# Reshaping a minibinder against YPA_2026

The target is the UPF0303 protein YPA_2026 from Yersinia pestis bv. Antiqua.

Target sequence: MNLQQQLAYCQQHQQRLQLRHFDNETAWQLGEKIKRQAEKQGVALAIDITVNHQTLFSYAMAGTCAENQDWLRRKRNVVELLSTSSYAAGLMLQQRETSLDARYGVSLRDYAALGGAFPLQIKQAGIIGSVNVSGAPHLDDHNLLLQVLADFVGLPTGSIELLTPLTPLSA

Starting binder sequence: RELTGYEAYFENQFEALLAQMGDPDKLEAYLERRIRDAEEQRATYGPSPYGSSAEFYRRFLARLRASQ

In silico complex, binder last:
Amino acid sequence: MNLQQQLAYCQQHQQRLQLRHFDNETAWQLGEKIKRQAEKQGVALAIDITVNHQTLFSYAMAGTCAENQDWLRRKRNVVELLSTSSYAAGLMLQQRETSLDARYGVSLRDYAALGGAFPLQIKQAGIIGSVNVSGAPHLDDHNLLLQVLADFVGLPTGSIELLTPLTPLSA
Amino acid sequence: RELTGYEAYFENQFEALLAQMGDPDKLEAYLERRIRDAEEQRATYGPSPYGSSAEFYRRFLARLRASQ
């Protein structure tokens, strides 16, 4: 995929991956599905689900460390700042040839525009928080969230297109 | 062989991770990719005050290679 194609898919995914209902039990169920998907894919993730700045789910799989938690927090901060996935934020910065600190005046110590954080949005109610992972390559982190969310909201298998690596042809 | 509490915890994490991957060769490839990615990300975002995930993954990689 080129940059423009990935941006278009990110917009489509955010519109389609919205929940009908969310409560504390939903956070538990979603967090558990993320852990199970990570086990199936053979990756080790730090996992977090945060609503209105309150952590409702947190789990560290074996093979993760404190830096994974730090990456997770920095990616979550991008979703909170920009109301988009942390992967889409990275693409928009690349398209605009800028950086988080140059464009938004934030510290890279606290913000990372890398895949692995995704807006938690309720249909007709808006974004309430984020679902966040760290521990795989950042495109793989992002695609894992897409897969889990698509299944969680009841979309048919294969109804969303996962992102493939960027190609330099159109960029 | 005597292990401290932290060394026992680390060993348990290694065994859990290896069991999850199912295959030493898959675990080795995973750890090598994670080390590379962590080092590249550090070039952009600077070091973490909480330590290096690349060094953490290297400890697992050394443990894996010692068992082969």
């Amino acid at each position: 995929m080129n940059l423009q194609q990935q941006l278009a898919y990110c917009q489509q995914h955010q519109q389609r991956l919205q929940l009908r209902h969310f409560d504390n039990e939903t956070a538990w169920q979603l967090g558990e599905k993320i852990k199970r998907q990570a086990e199936k894919q053979g990756v080790a993730l730090a996992i977090d689900i945060t609503v209105n700045h309150q952590t409702l789910f947190s789990y560290a799989m074996a093979g993760t460390c404190a830096e994974n938690q730090d990456w997770l927090r920095r990616k979550r901060n991008v979703v909170e700042l920009l109301s988009t996935s942390s992967y889409a934020a990275g693409l928009m910065l690349q398209q605009r040839e800028t950086s988080l600190d140059a464009r938004y005046g934030v510290s890279l110590r606290d913000y990372a525009a890398l895949g692995g954080a995704f807006p938690l949005q309720i249909k007709q109610a808006g974004i309430i928080g984020s679902v966040n992972v760290s521990g795989a390559p950042h495109l793989d982190d992002h695609n894992l969230l897409l897969q889990v969310l698509a299944d969680f909201v009841g979309l048919p298998t294969g109804s969303i297109e996962l992102l493939t690596p960027l190609t330099p042809l159109s960029a | 062989r005597e292990l401290t509490g932290y060394e026992a915890y680390f060993e348990n994490q290694f065994e859990a991770l290896l069991a999850q991957m199912g295959d030493p060769d898959k675990l080795e490839a995973y750890l090598e990719r994670r080390i590379r990615d962590a080092e590249e990300q550090r070039a952009t975002y600077g070091p973490s005050p909480y330590g290096s995930s690349a060094e953490f993954y290297r400890r697992f990689l050394a443990r894996l290679r010692a068992s082969q």

Nothing here is measured in a lab: every structure and outcome is a computer prediction.

## Helix 3 and its neighbours

Phe56, in the binder's helix 3, rests against the target's Gly63, Thr64 and Cys65. Say we introduce F56H: does binding gain, lose or stay put?

The prediction is a slight gain, and this variant becomes the working design. His56 still touches Cys65 and hydrogen-bonds to the backbone of Gly63 and Thor64. A polar ring may suit this exposed backbone a little better.

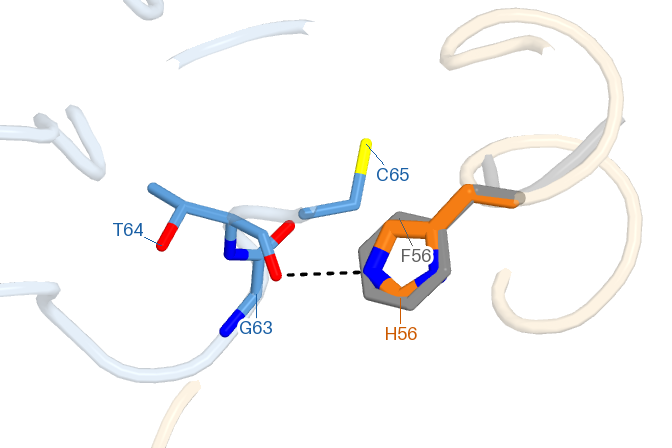
F56H beside target Gly63, Thor64 and Cys65, with the old side chain gray, the new one orange and the target's residues blue. Here and below, any dashes link polar atoms that lie close in one sampled model; the text goes by what most predictions agree on, which may be fewer bonds.

Next to His56, the binder's Tyr57 hydrogen-bonds to target Asn68, while Arg33 in helix 2 lies against target Pro137. Can R33F/H56I/Y57T be regarded as beneficial?

No, it is predicted to be inconsequential and is not kept. Phe33 still meets Pro137 and Ile56 meets Cys65, but the hydrogen bonds from positions 56 and 57 disappear. The binder's Arg34 also switches its hydrogen bond from the backbone of target Gly135 to that of Gly63. The lost bonds may be worth little, or the other changes may offset them.

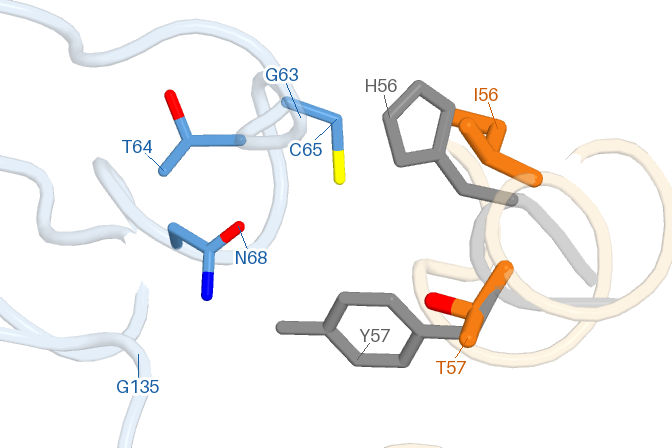
H56I and Y57T with target Gly63, Thr64, Cys65, Asn68 and Gly135.

The binder's Gln13, in helix 1, hydrogen-bonds to the backbone of target Gly63. Its Gln41, in helix 2, sits against target Trp71 and Leu114, and its loop residue Gly51 grazes target Glu67. Does Q13H/Q41F/G51N reduce the binder's hold?

Yes, the predicted hold is greatly reduced, and the variant is dropped. The complex cannot be modelled reliably, so there are no contacts to show which substitution is responsible.

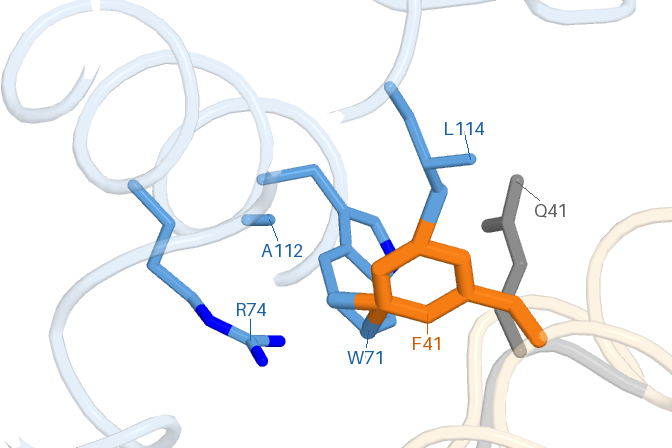
Q41F with target Trp71, Arg74, Ala112 and Leu114.

## From the end of helix 2 into helix 3

Tyr50, in the binder's loop between these helices, touches target Ala66 and Asp70. Is Y50L predicted to strengthen or weaken binding?

Neither: predicted binding stays about the same, and the working design is unchanged. Leu50 retains only the Asp70 contact, which suggests that the aromatic ring and its hydroxyl add little here.

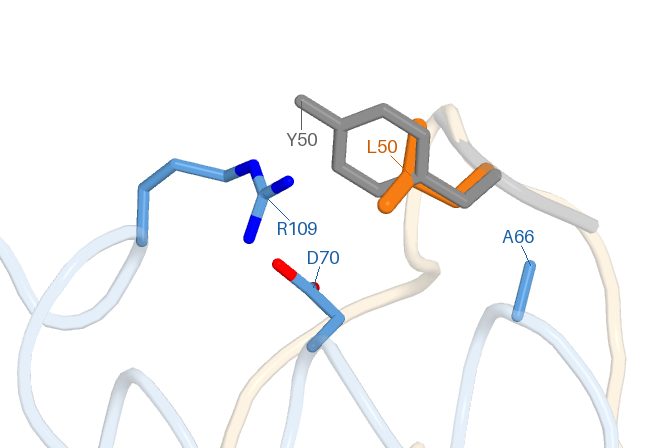
Y50L with target Ala66, Asp70 and Arg109.

The binder's Tyr45, in helix 2, nestles among target Trp71, Leu108, Ala112 and Leu114. It hydrogen-bonds to the backbone of target Ala113, and its own backbone bonds to target Arg74. What does Y45V do to affinity?

It lowers the predicted affinity, so Tyr45 stays. No dependable bound structure emerges, leaving the cause uncertain. Valine is short and branches close to the backbone, so it may reach this largely hydrophobic patch poorly or unsettle the helix.

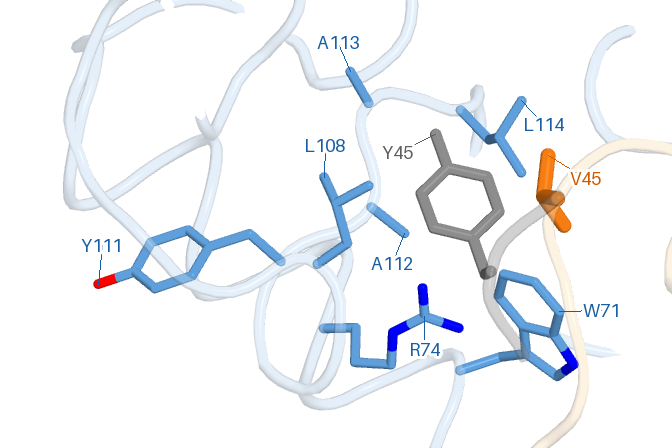
Y45V amid target residues including Trp71, Arg74, Leu108 and Leu114.

Phe60, in the binder's helix 3, leans on target Gly63. True or false: F60Y would boost affinity?

False; computed affinity stays level, and Phe60 is retained. Tyr60 touches the same glycine, while binder Gln13 loses its bond to Gly63 and binder Arg34 loses contact with target Pro137. The added hydroxyl appears to find no partner on the target.

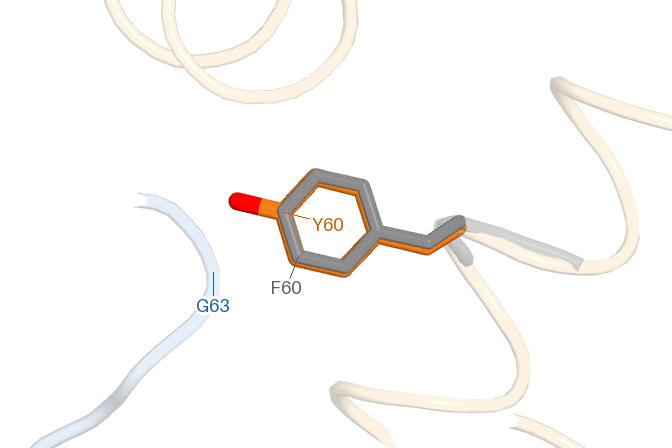
F60Y beside target Gly63.

In the binder, Gln41 lies against target Trp71 and Leu114, its neighbour Arg42 makes no lasting contact, and Tyr50 meets target Ala66 and Asp70. Suppose we build in Q41K/R42H/Y50L: gain, loss or no real change?

A gain is predicted, and all three substitutions enter the working design. Lys41 preserves the old contacts and adds a hydrogen bond to the backbone of target Ala136. His42 touches and hydrogen-bonds to target Glu67, and Leu50 touches Asp70. Nearby, binder Ser48 now meets Asp70 and bonds to Glu67 through its own backbone.

Since Y50L alone changes little, the benefit probably comes from position 41, position 42 or both. Lysine can lay its hydrocarbon stem along nonpolar side chains while its amine reaches a backbone carbonyl.

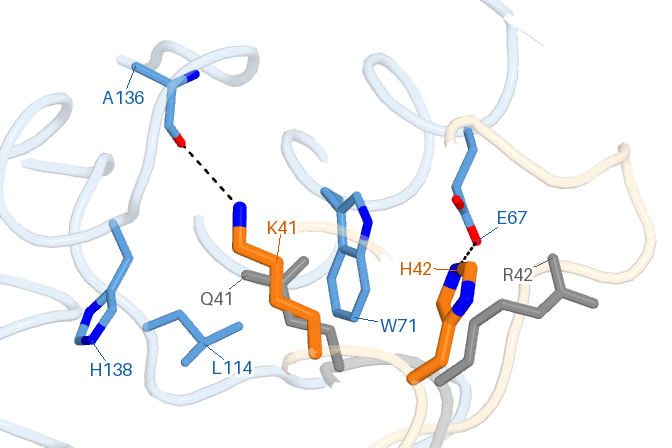
Q41K and R42H with target Glu67, Trp71, Leu114, Ala136 and His138.

## Helix 1 and the target loop around Val43

In the binder's helix 1, Gln20 hydrogen-bonds to the backbone of target Val43, Met21 touches target Gly42, and Phe10 has no regular partner on the target. Can F10Y/Q20L/M21Q be counted as beneficial?

Yes, it is predicted to help, and all three are carried forward. Leu20 fits against target Glu39, Gly42, Val43 and Ala44, Gln21 bonds to the Gly42 backbone, and Tyr10 remains unengaged. Binder Tyr57 loses its bond to target Asn68, and binder Phe60 eases off target Gly63. Swapping the polar and nonpolar roles of positions 20 and 21 plausibly matches this surface better, though no single substitution can be credited.

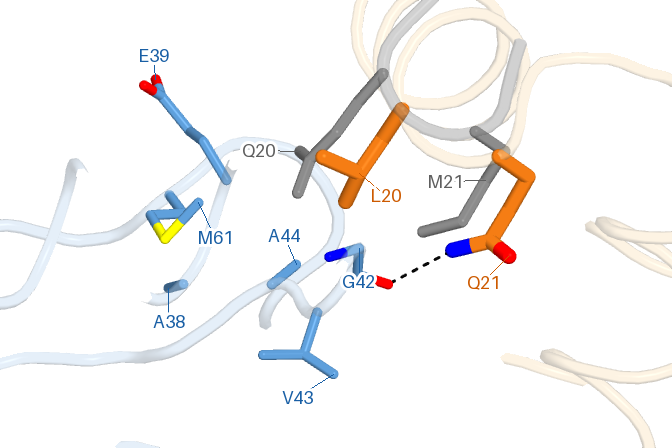
Q20L and M21Q with target residues including Glu39, Gly42, Val43 and Ala44.

## The binding face of helix 2

The binder's Asp37 rests on target Pro137, its Lys41 spans target Trp71, Leu114 and Ala136, and its Asn12, in helix 1, makes no consistent contact. Does N12A/D37E/K41Q loosen the hold on the target?

Yes, the modelled hold is reduced, and the variant is set aside. Ala12 is likewise unengaged, and Glu37 still meets Pro137. Gln41 touches Trp71 and Leu114 but lacks the Ala136 hydrogen bond. That loss is a plausible cause, although the other substitutions may contribute.

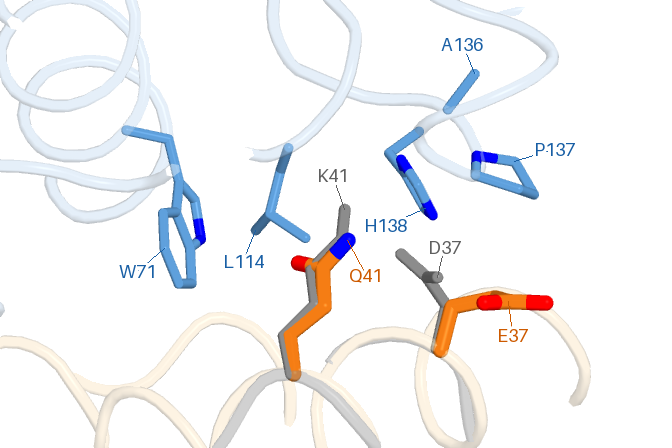
K41Q and D37E with target Trp71, Leu114, Ala136, Pro137 and His138.

The binder's Arg34 touches target Ala136 and bonds to the Gly135 backbone, while its Asp37 and His42 engage target Pro137 and Glu67, respectively. Should we expect R34F/D37I/H42R to strengthen or weaken binding?

It is predicted to weaken binding greatly and is not adopted. Phe34 lies against target Val43, Ala136 and Pro137, and Ile37 against Pro137, but Arg42 lets go of Glu67. The Gly135 bond disappears, as do bonds from binder Lys41, Tyr45 and Ser48 to target Ala136, Arg74 and Glu67, respectively. Extra nonpolar contact apparently cannot replace this polar network.

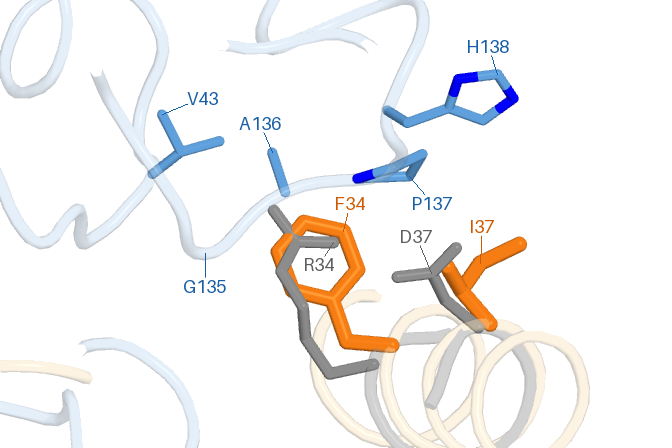
R34F and D37I with target Val43, Gly135, Ala136, Pro137 and His138.

The binder's Tyr45 still occupies the target's Trp71 patch, with hydrogen bonds to Arg74 and Ala113. What does Y45L do to affinity?

Nothing meaningful: predicted affinity holds steady, and the working design keeps tyrosine. Leu45 touches target Leu108 and Arg109 and makes neither bond, while binder Tyr57 and Phe60 regain their earlier contacts. The ring thus seems dispensable. Leucine's greater reach and better fit to a helix may explain why it is tolerated where valine is not.

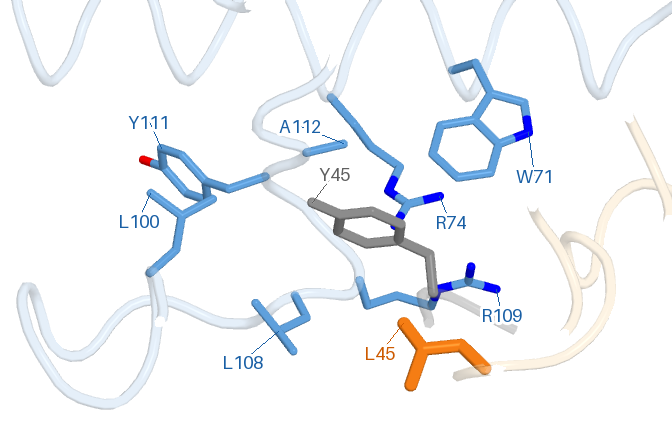
Y45L amid target residues including Trp71, Arg74, Leu108 and Arg109.

The binder's Arg33 touches target Pro137 and forms a salt bridge with Asp140. Its Lys41 bonds to target Ala136, and its Leu50 only brushes target Ala66 and Asp70. True or false: R33Q/K41L/L50S would raise affinity?

False; computed affinity goes down, and the variant is discarded. Gln33 loses the salt bridge and scarcely reaches Pro137, while Ser50 makes only glancing contacts. Leu41 still meets target Trp71 and Leu114, but its side chain cannot bond to Ala136. Binder Tyr45 also loses its hydrogen bonds, and binder Asp37 leaves Pro137. The missing polar links probably matter, but their effects cannot be separated.

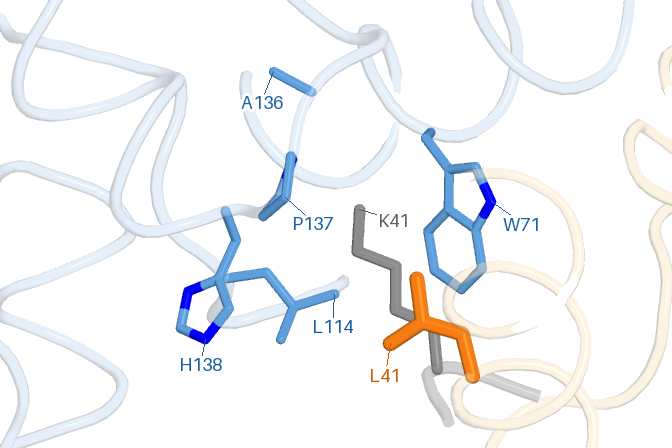
K41L with target Trp71, Leu114, Ala136, Pro137 and His138.

The binder's Asp37 sits against target Pro137, a helical turn from Lys41. Say we make D37G alone: gain, loss or no real change?

The prediction is a loss, so Asp37 stays. Gly37 makes no stable contact, and Lys41 loses its bond to target Ala136. Glycine removes the side chain and tends to loosen helices, so it may also disturb the placement of Lys41.

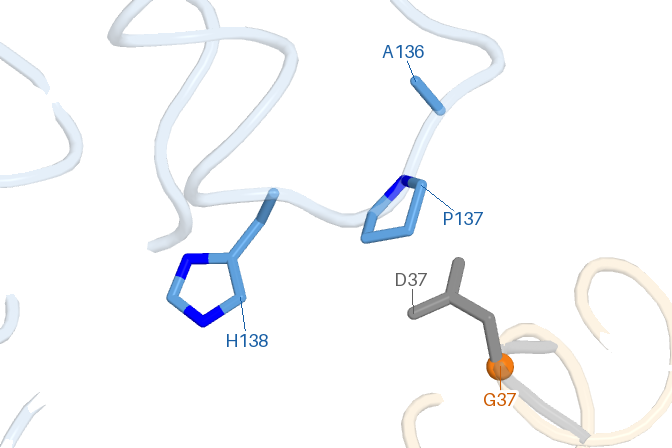
D37G with target Ala136, Pro137 and His138.

## The flank formed by helices 1 and 3

The binder's Leu20 covers target Glu39, Gly42, Val43 and Ala44, while its Gly51 and Phe60 just skim target Glu67 and Gly63, respectively. Can L20V/G51N/F60Q be regarded as beneficial?

No, it is predicted to be highly detrimental and is not kept. Val20 reaches only Gly42, Asn51 still skims Glu67, and Gln60 has no lasting contact. Binder Lys41 and Tyr45 also lose their bonds to target Ala136 and Arg74. Reduced packing at position 20 may contribute, as may replacing a glycine that could help the loop turn.

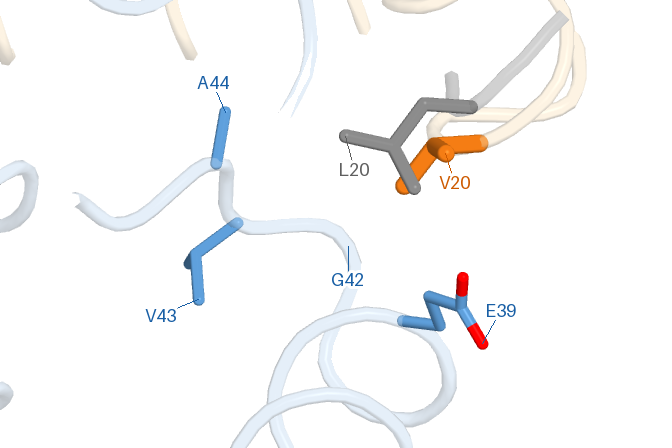
L20V with target Glu39, Gly42, Val43 and Ala44.

## The interface as a whole

The best design carries F10Y/Q20L/M21Q/Q41K/R42H/Y50L/F56H. It is predicted to bind far better than the starting binder, and its interface is modelled with confidence.

Final binder sequence: RELTGYEAYYENQFEALLALQGDPDKLEAYLERRIRDAEEKHATYGPSPLGSSAEHYRRFLARLRASQ

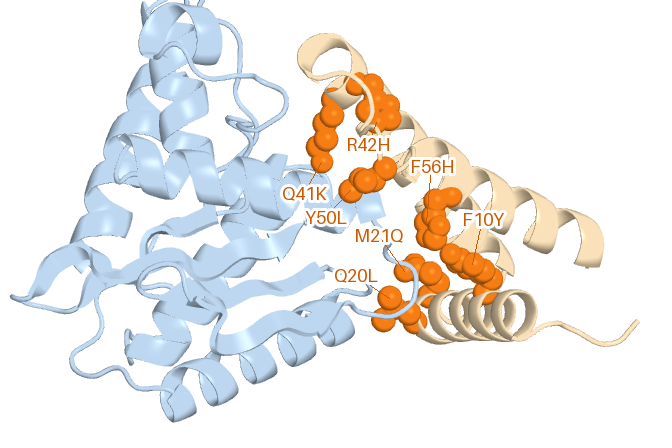
The final complex, with the target pale blue, the binder pale orange and the side chains that differ from the start as orange spheres.

The predictions favor a binder that combines close packing with hydrogen bonds to the target's exposed backbone. On helix 1, that means leucine at 20 paired with glutamine at 21, facing the target's Gly42 to Ala44. Binder Gln13 and His56 bond to the backbone of target Gly63, though the preference for histidine is slight.

On helix 2, they favor Lys41 together with His42, reaching target Ala136 and Glu67. Every variant that loses the Lys41 bond to Ala136 fares worse, although none changes that bond alone. Binder Arg33, Arg34 and Asp37 line the target around Pro137, and position 45 accepts a large, mostly nonpolar side chain, either tyrosine or leucine. Position 50 likewise takes tyrosine or leucine, and position 60 phenylalanine or tyrosine.

The predictions argue directly against valine at 45 and glycine at 37. More tentatively, because these changes appear only in combination, they discourage shortening Leu20, putting asparagine at 51, or trading helix 2's polar contacts for purely hydrophobic ones.